# Nanobody substitutions at the surface of a DksA/TraR zinc finger protein

A tyrosine in a cysteine-rich loop marks the binding site on the target, a DksA/TraR C4-type zinc finger domain-containing protein from Pseudoalteromonas. All structures here are predicted, and the effect of each substitution is computed rather than measured.

Target sequence: MNENLKNHYQVKLQAELDQIRHEFLADLKQASNHATEALISTLQSAPPHEWVDIASDRICPGQFPNFERLVKVEAAICQMDIGQFGYCCDCEKKIEDTLLAVDPAAQRCLECLAKQK

Starting nanobody: EVQLVESGGGVVQPGRSLRLSCAASGFTIRDRAVHWVRQAPGKGLEWIGNINIDGNIFYNPSLKSLVTISRDDSTNTLYLQMNSLRAEDTAIYYCARGLFIFRPRDAKYWGKGTLVTVSS

Co-folded model of the target and the binder:
Amino acid sequence: MNENLKNHYQVKLQAELDQIRHEFLADLKQASNHATEALISTLQSAPPHEWVDIASDRICPGQFPNFERLVKVEAAICQMDIGQFGYCCDCEKKIEDTLLAVDPAAQRCLECLAKQK
Amino acid sequence: EVQLVESGGGVVQPGRSLRLSCAASGFTIRDRAVHWVRQAPGKGLEWIGNINIDGNIFYNPSLKSLVTISRDDSTNTLYLQMNSLRAEDTAIYYCARGLFIFRPRDAKYWGKGTLVTVSS
């Protein structure tokens, strides 16, 4: 992957990260119960990069689609720092360029996605 | 079966250089990303760098000037060259494969580690 394309995806991912953090907070506020109110208070007093760690033990898997998206977007950004952006987490081969163009936060190649369901 | 075996550790004086080896078996080292990671006594894991399938080498920015990663495809071996060693470089050094999230502890395959002690 050339540096211009990688920089393009990095800018897109960072913009989405900022947006999805807002959307996740909004989802928590809409859920309207004591657990989500306590979580909101904790998140608002913590740096945003800690939110995935804080929230992952306090919500059910799959309960908030925006949280699932937040996890993927953060993972993709961090993978750029360790030279792993664009590689499948199951088979370790490159993720298809066409898939990355549609979703820069993709964690699995098309073949491995098909095996999940 | 995938195996990673580190070697080359030992006691070394500050300011000296040391080269570590990671012998891979069960896969061709050129076909996978392989990483160096270390753990100082009482500390968490610290990612050092890798060499990817496309041959690109990435380094932890804080260590970039102190280390060089290389690979010998004929011996299926990954190397870590460390220069100007300091006491803070004392750690167990691991090679790892299947590292895809932001924390080193999530690698699928780990070596047993090789201890480097920097002591005067």

Numbering is sequential along each chain, and substituted residues always belong to the binder. Each design is built on and compared with the reference, the best design so far.

## The target helices and the adjoining loop

F102L replaces a CDR3 phenylalanine resting on Cys78 in a target helix. The variant is predicted to perform better than the starting nanobody and becomes the reference. Leu102 lies against target Val52 and Glu74, and binder His35 gains a hydrogen bond to target Gln84, suggesting a more favorable seating of the whole interface.

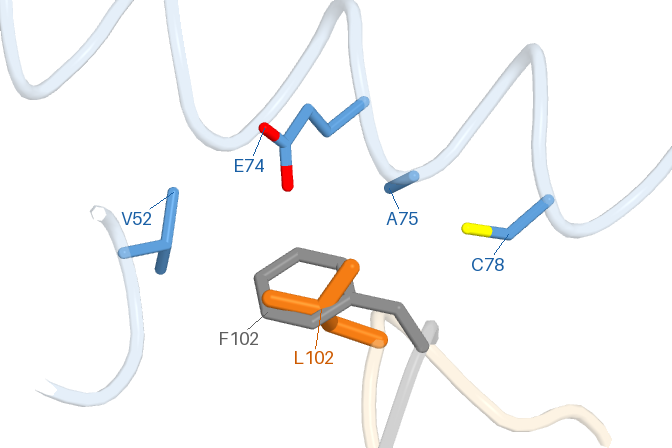
F102L near target Val52, Glu74 and Cys78, with the old binder laid onto the new pose, the old side chain gray, the new one orange and target residues blue. Here and below, any dashes link polar atoms that lie close in one sampled model; some don't hold up in repeat predictions, and the text doesn't count them.

R32N removes a CDR1 salt bridge to target Glu92, while I101V shortens a CDR3 residue that contacts target Cys89 and bonds through its backbone to target Gln79. The computed outcome is negative for binding. Both new residues only graze the target, and either loss could be responsible.

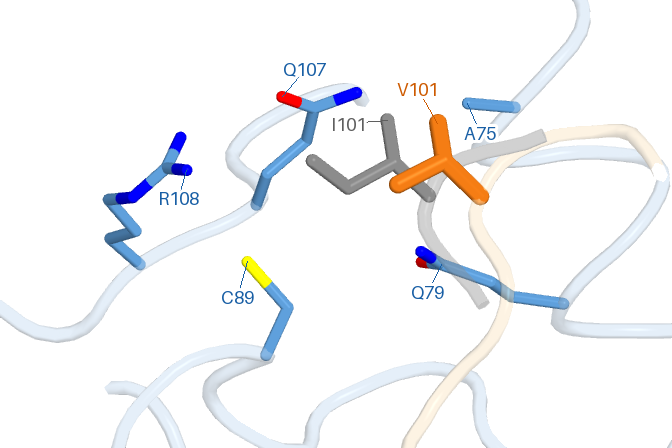
I101V among target Ala75, Gln79 and Cys89.

## CDR3 and the acidic residues of the target

R97H and R103N replace arginines that form salt bridges with target Glu92 and Asp53, respectively. Carrying both, the modelled complex appears far less stable than the reference. Neither replacement holds a lasting contact, so lost charge pairing is the likely cause.

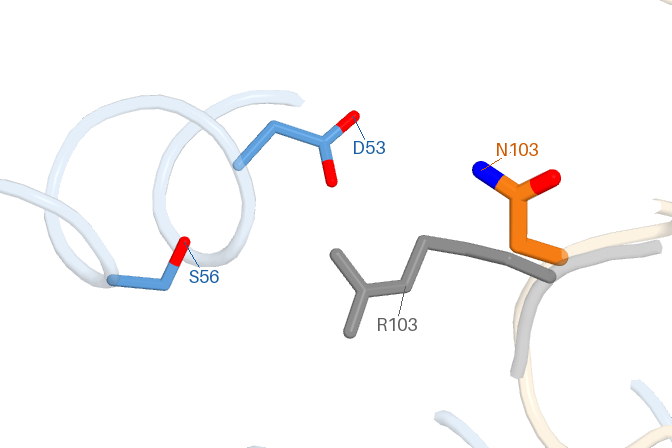
R103N beside target Asp53 and Ser56.

R97F changes only the arginine paired with target Glu92 in CDR3. The variant is predicted to perform worse than the reference. Phe97 scarcely meets the glutamate, and an uncharged ring presumably cannot replace arginine's attraction to a carboxylate.

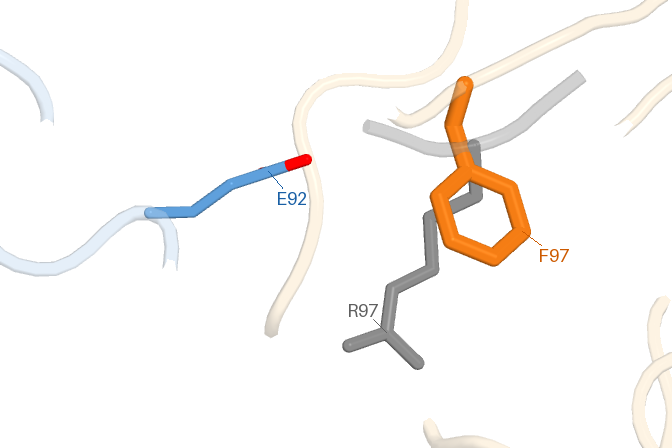
R97F beside target Glu92.

F58M alters a CDR2 ring covering target Asp81, Ile82 and Gly83, and R103H alters the partner of target Asp53. The computed effect on binding is strongly negative. Met58 retains only Ile82, and His103 makes a hydrogen bond in place of the salt bridge. Reduced packing and reduced charge may both contribute.

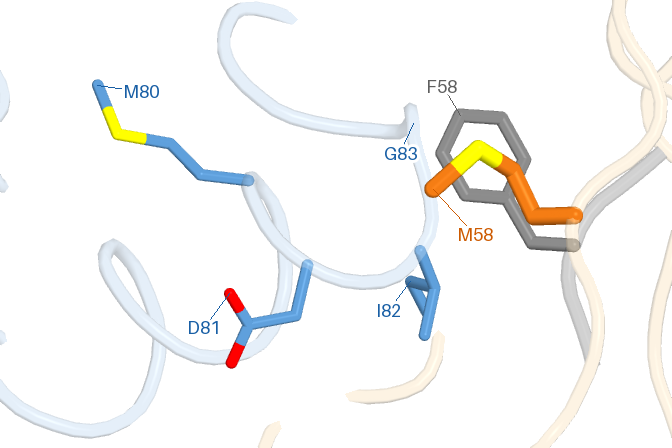
F58M against target Asp81, Ile82 and Gly83.

R97Y puts tyrosine in place of the arginine bridging to target Glu92. The predicted complex appears much less stable than the reference. Tyr97 hardly reaches the glutamate, and the backbone of binder Gly98 and Phe100 loses its hydrogen bonds to the target. The salt bridge may therefore help position the neighboring stretch of CDR3.

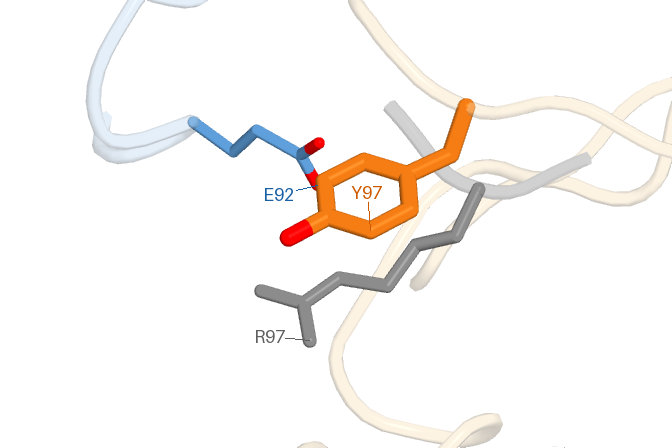
R97Y beside target Glu92.

## CDR2 and CDR3 across the site

L99Y enlarges a CDR3 leucine lying on target Gln84, Tyr87 and Cys89, while R103N removes the salt bridge to target Asp53. The variant is expected to bind less well than the reference. Tyr99 adds hydrogen bonds to target Gln79 and the Tyr87 backbone, but Asn103 disengages and binder His35 loses its bond to target Gln84. The losses apparently outweigh the gains.

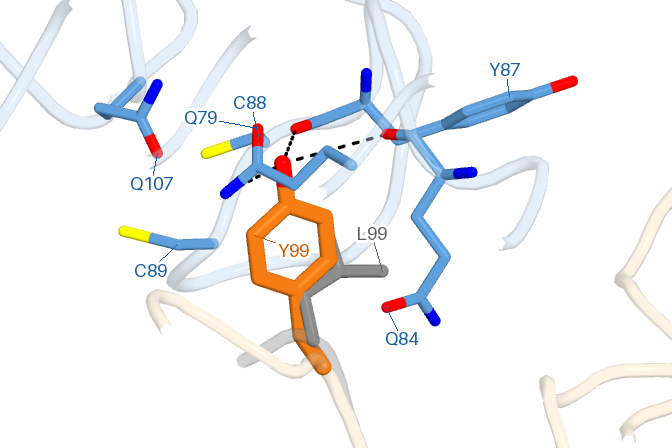
L99Y among target Gln79, Gln84, Tyr87 and Cys89.

N52S shortens a CDR2 asparagine bonded to the backbone of target Ile82, and L102F reverts the leucine on target Val52 and Glu74. The computed result is unfavorable for binding. Ser52 touches target Gly83 but lacks the hydrogen bond, whereas Phe102 keeps the leucine's partners and adds target Ala75. Serine may be too short, although the reversion could also contribute.

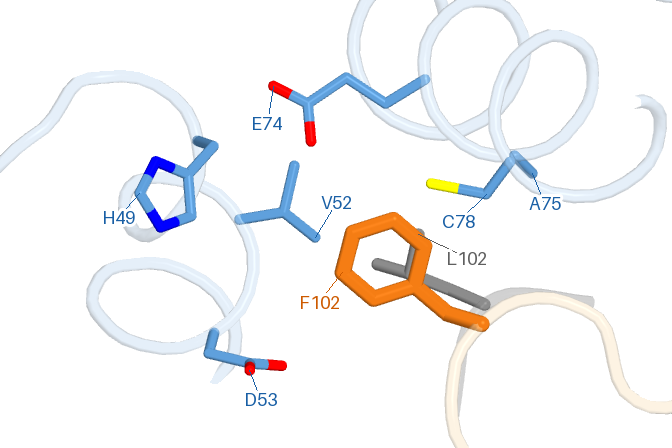
L102F near target Val52, Glu74 and Ala75.

L99T replaces the leucine on target Gln84, Tyr87 and Cys89, and I101P replaces the isoleucine contacting target Gln79 and Cys89. With both, the modelled complex appears far more stable, and this design becomes the reference. Thr99 preserves the packing and adds a hydrogen bond to the backbone of target Cys88, while binder Arg32 gains one to that of target Cys91. Pro101 makes little contact but may stiffen CDR3 in a suitable shape. The share of each substitution is unresolved.

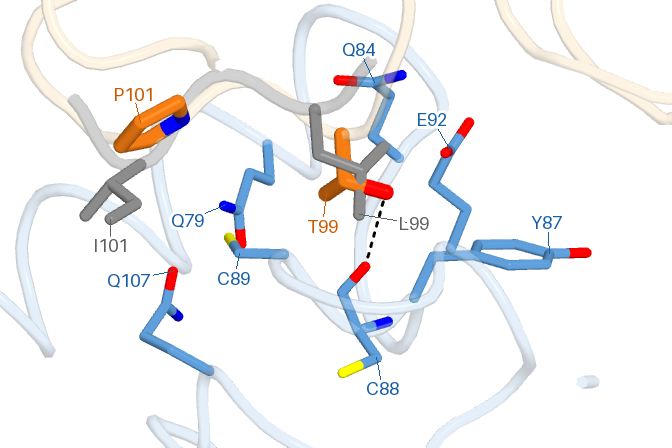
L99T and I101P near target Gln79, Gln84, Tyr87, Cys88 and Cys89.

## The cysteine-rich loop

T99Y exchanges the threonine bonded to target Cys88 for a large aromatic residue. The variant is predicted to perform far worse than the reference. Tyr99 only brushes target Ile82 and Gln84, and binder Arg32 and Phe100 lose hydrogen bonds. In this proline-containing CDR3, the ring probably cannot settle where threonine sits.

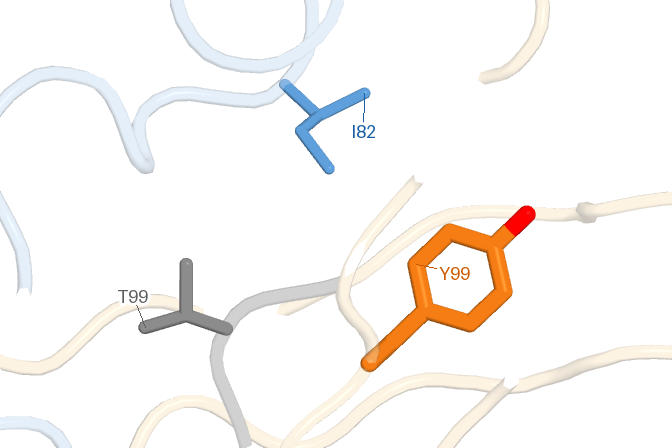
T99Y near target Ile82, with the old binder laid onto the new pose.

N52V removes an amide bonded to target Ile82 and Gln84, while T99S trims the threonine nestled against target Gln84 and Tyr87 through Cys89. The computed outcome is strongly negative for binding. Val52 keeps only its contact with target Gly83, Ser99 sits loosely, and binder Leu102 leaves target Val52 and Glu74. Both the amide and the threonine methyl group plausibly matter.

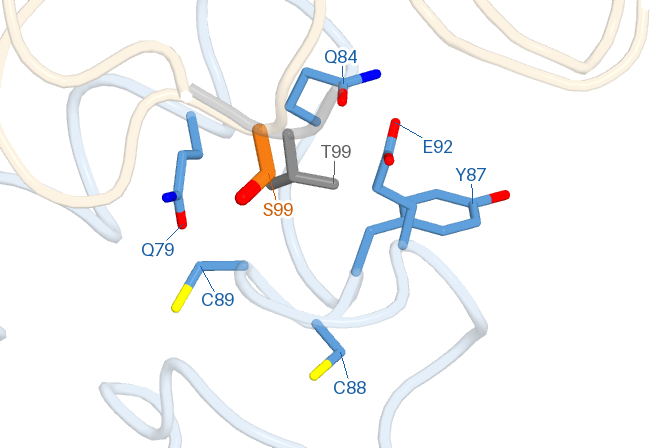
T99S among target Gln84, Tyr87, Cys88 and Cys89.

R32Q and R97N neutralize the arginines paired with target Glu92, of which Arg32 also bonds to the target Cys91 backbone. The modelled complex appears far less stable than the reference. The binder cannot be placed reliably, so its new contacts are unknown, though the result is consistent with a need for positive charge here.

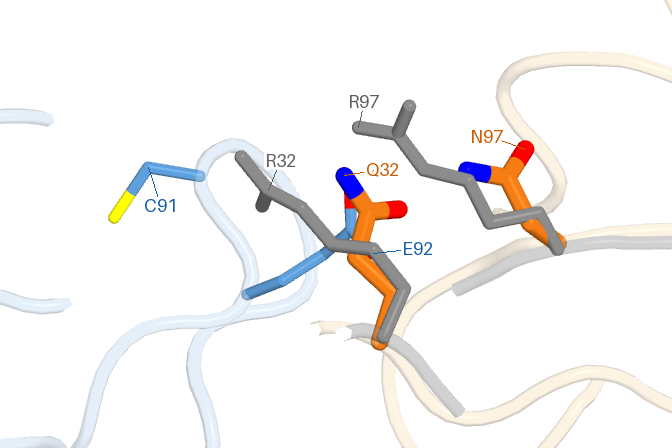
R32Q and R97N near target Cys91 and Glu92, with the variant laid onto the earlier design's pose.

K108H replaces a CDR3 lysine bonded to the backbone of target Asp90. The variant is predicted to perform on par with the reference and is not carried forward. His108 merely skims target Cys89 and Asp90, suggesting that the lysine's bond contributes little.

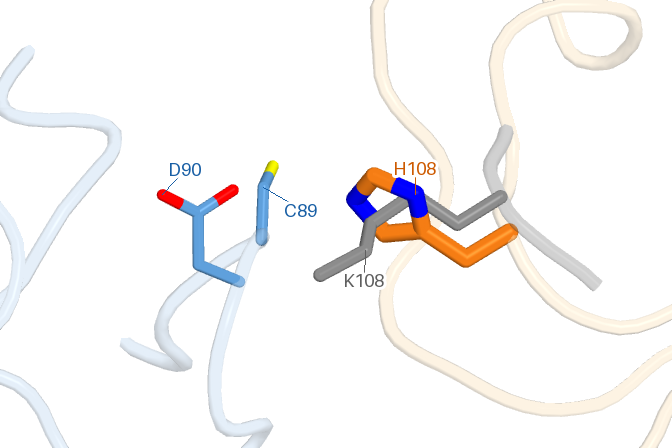
K108H beside target Cys89 and Asp90.

T99G deletes the side chain that fits against the target loop and bonds to its Cys88. The computed effect on binding is a large loss. Gly99 holds no persistent contact, and binder Arg32, His35 and Gly98 all lose hydrogen bonds. Missing packing and added flexibility probably loosen the surrounding interface.

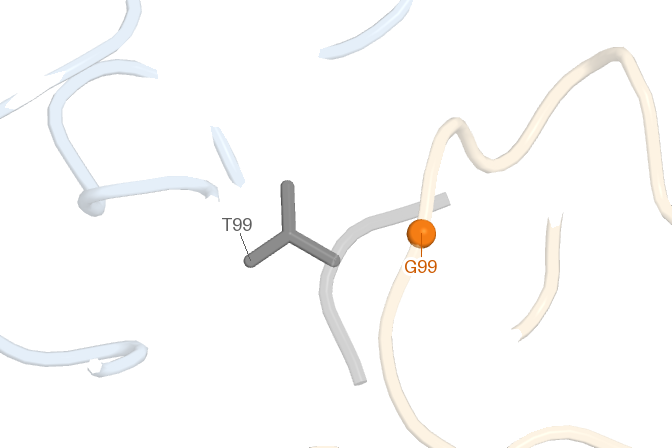
T99G with the old binder laid onto the new pose and no target residue near enough to draw.

## Surfaces around target Ile82, Glu74 and Tyr87

N50L replaces a CDR2 asparagine bonded to the backbone of target Ile82. The predicted complex appears less stable than the reference. Leu50 rests on target Ile82 and Gln84, and binder Asn52 shifts its backbone partner from Ile82 to Gly83. Nonpolar contact seems a poor exchange for hydrogen bonding here.

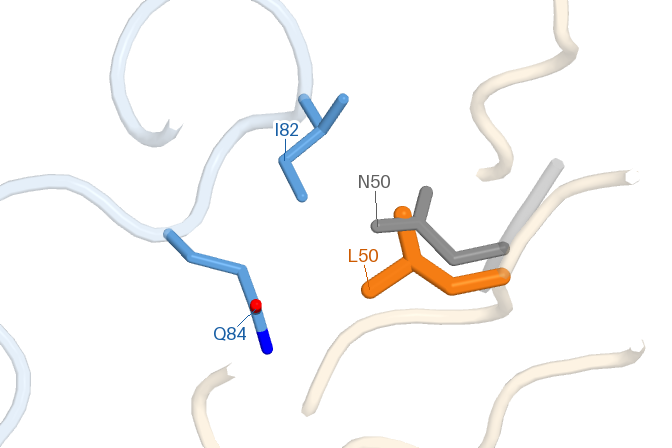
N50L against target Ile82 and Gln84.

L102Y changes the leucine lying on target Val52, Val71, Glu74 and Ala75. The variant is expected to bind about as well as the reference, which keeps leucine. Tyr102 covers the same residues and adds a hydrogen bond to Glu74. The patch thus appears to have room for a ring, and the extra bond may simply replace one to water.

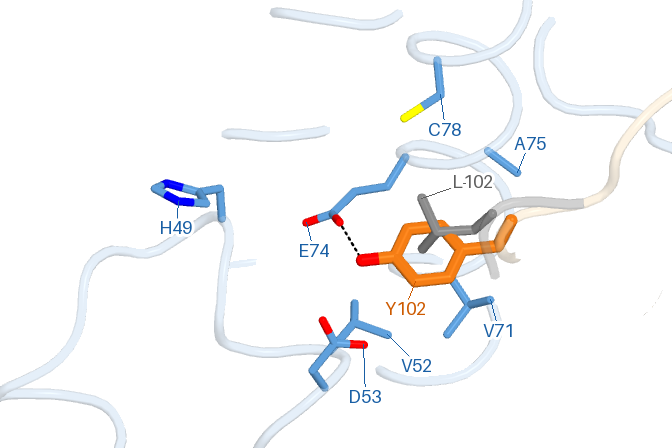
L102Y among target Val52, Val71, Glu74 and Ala75.

I53R puts a charge where a CDR2 isoleucine leans on target Tyr87. The computed outcome is negative for binding. Arg53 keeps that contact and adds a hydrogen bond to the backbone of target Glu92, so the contacts do not explain the decline.

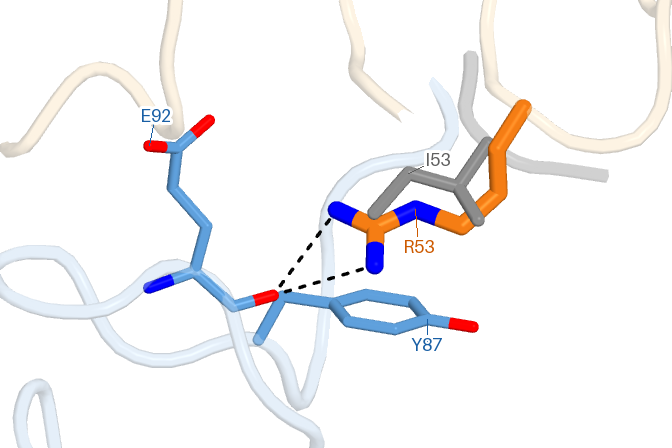
I53R beside target Tyr87 and Glu92.

## CDR3 and CDR1 near target Gln84

R97F removes a salt bridge to target Glu92, and F100W enlarges a residue whose backbone bonds to target Gln79 and Gln84. Carrying both, the modelled complex appears much less stable than the reference. Phe97 disengages, Trp100 makes only glancing contacts, and binder Thr99 loses its bond to target Cys88. CDR3 seems displaced, and a new salt bridge from binder Arg105 to target Asp53 does not compensate.

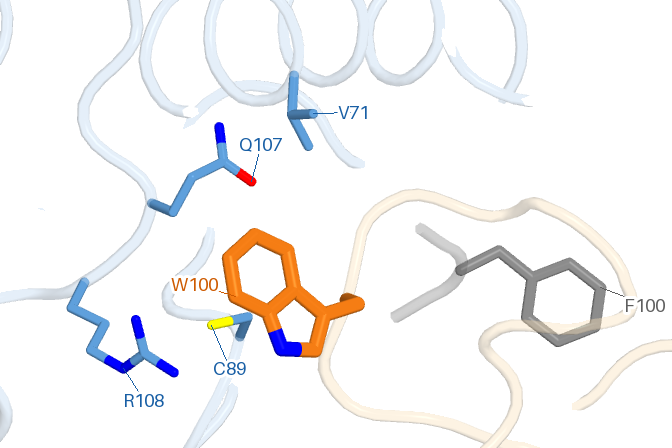
F100W near target Cys89, Gln107 and Arg108, with the old binder laid onto the new pose.

A33Y enlarges a CDR1 alanine in faint contact with target Gln84, while R105N changes a CDR3 arginine with no regular partner. The variant is predicted to perform far worse than the reference. Its position on the target is too uncertain to read contacts from, so crowding by tyrosine is only a conjecture.

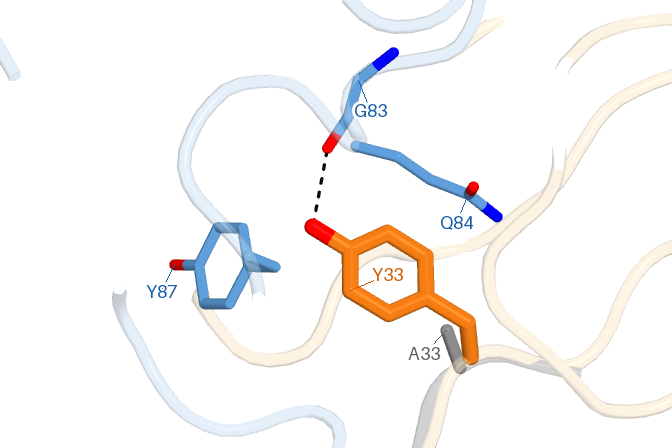
A33Y near target Gly83, Gln84 and Tyr87.

## The whole interface

The best design carries F102L, L99T and I101P. It is predicted to bind far better than the starting nanobody, with a confidently modelled interface.

Final sequence: EVQLVESGGGVVQPGRSLRLSCAASGFTIRDRAVHWVRQAPGKGLEWIGNINIDGNIFYNPSLKSLVTISRDDSTNTLYLQMNSLRAEDTAIYYCARGTFPLRPRDAKYWGKGTLVTVSS

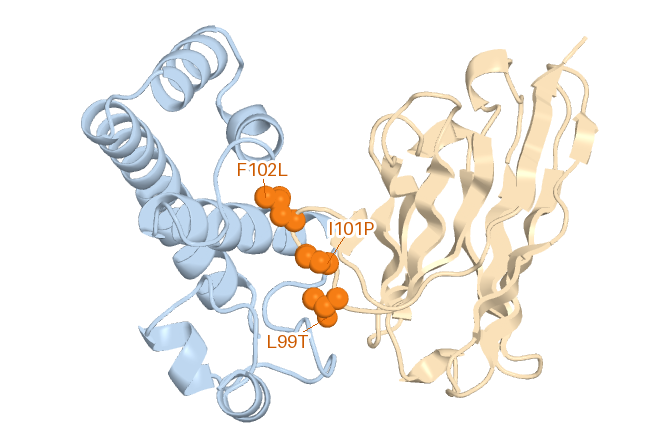
The final complex, with the target pale blue, the binder pale orange and side chains that differ from the start as orange spheres.

The predictions favor a binder that fits closely against the target's cysteine-rich loop. At binder position 99 they favor threonine, which combines compact packing with a hydrogen bond to the target Cys88 backbone, here accompanied by Pro101. The backbone of binder Gly98 and Phe100 should stay within bonding reach of the target's Gln79 and Gln84 patch.

They also favor positive charge opposite target Glu92, most clearly from binder Arg97. Support for binder Arg32 and Arg103 comes only from paired substitutions, and in the final model Arg103 bonds to target Ser56 rather than Asp53. In CDR2, Asn50 and probably Asn52 supply amides for the target Ile82 backbone, flanked by hydrophobic Ile53 and Phe58. Leucine or tyrosine at binder position 102 suits the helical patch, and binder position 108 tolerates histidine.

The changes to avoid, according to the predictions, are aromatic residues at binder position 97, glycine or tyrosine at 99, leucine at 50 and arginine at 53.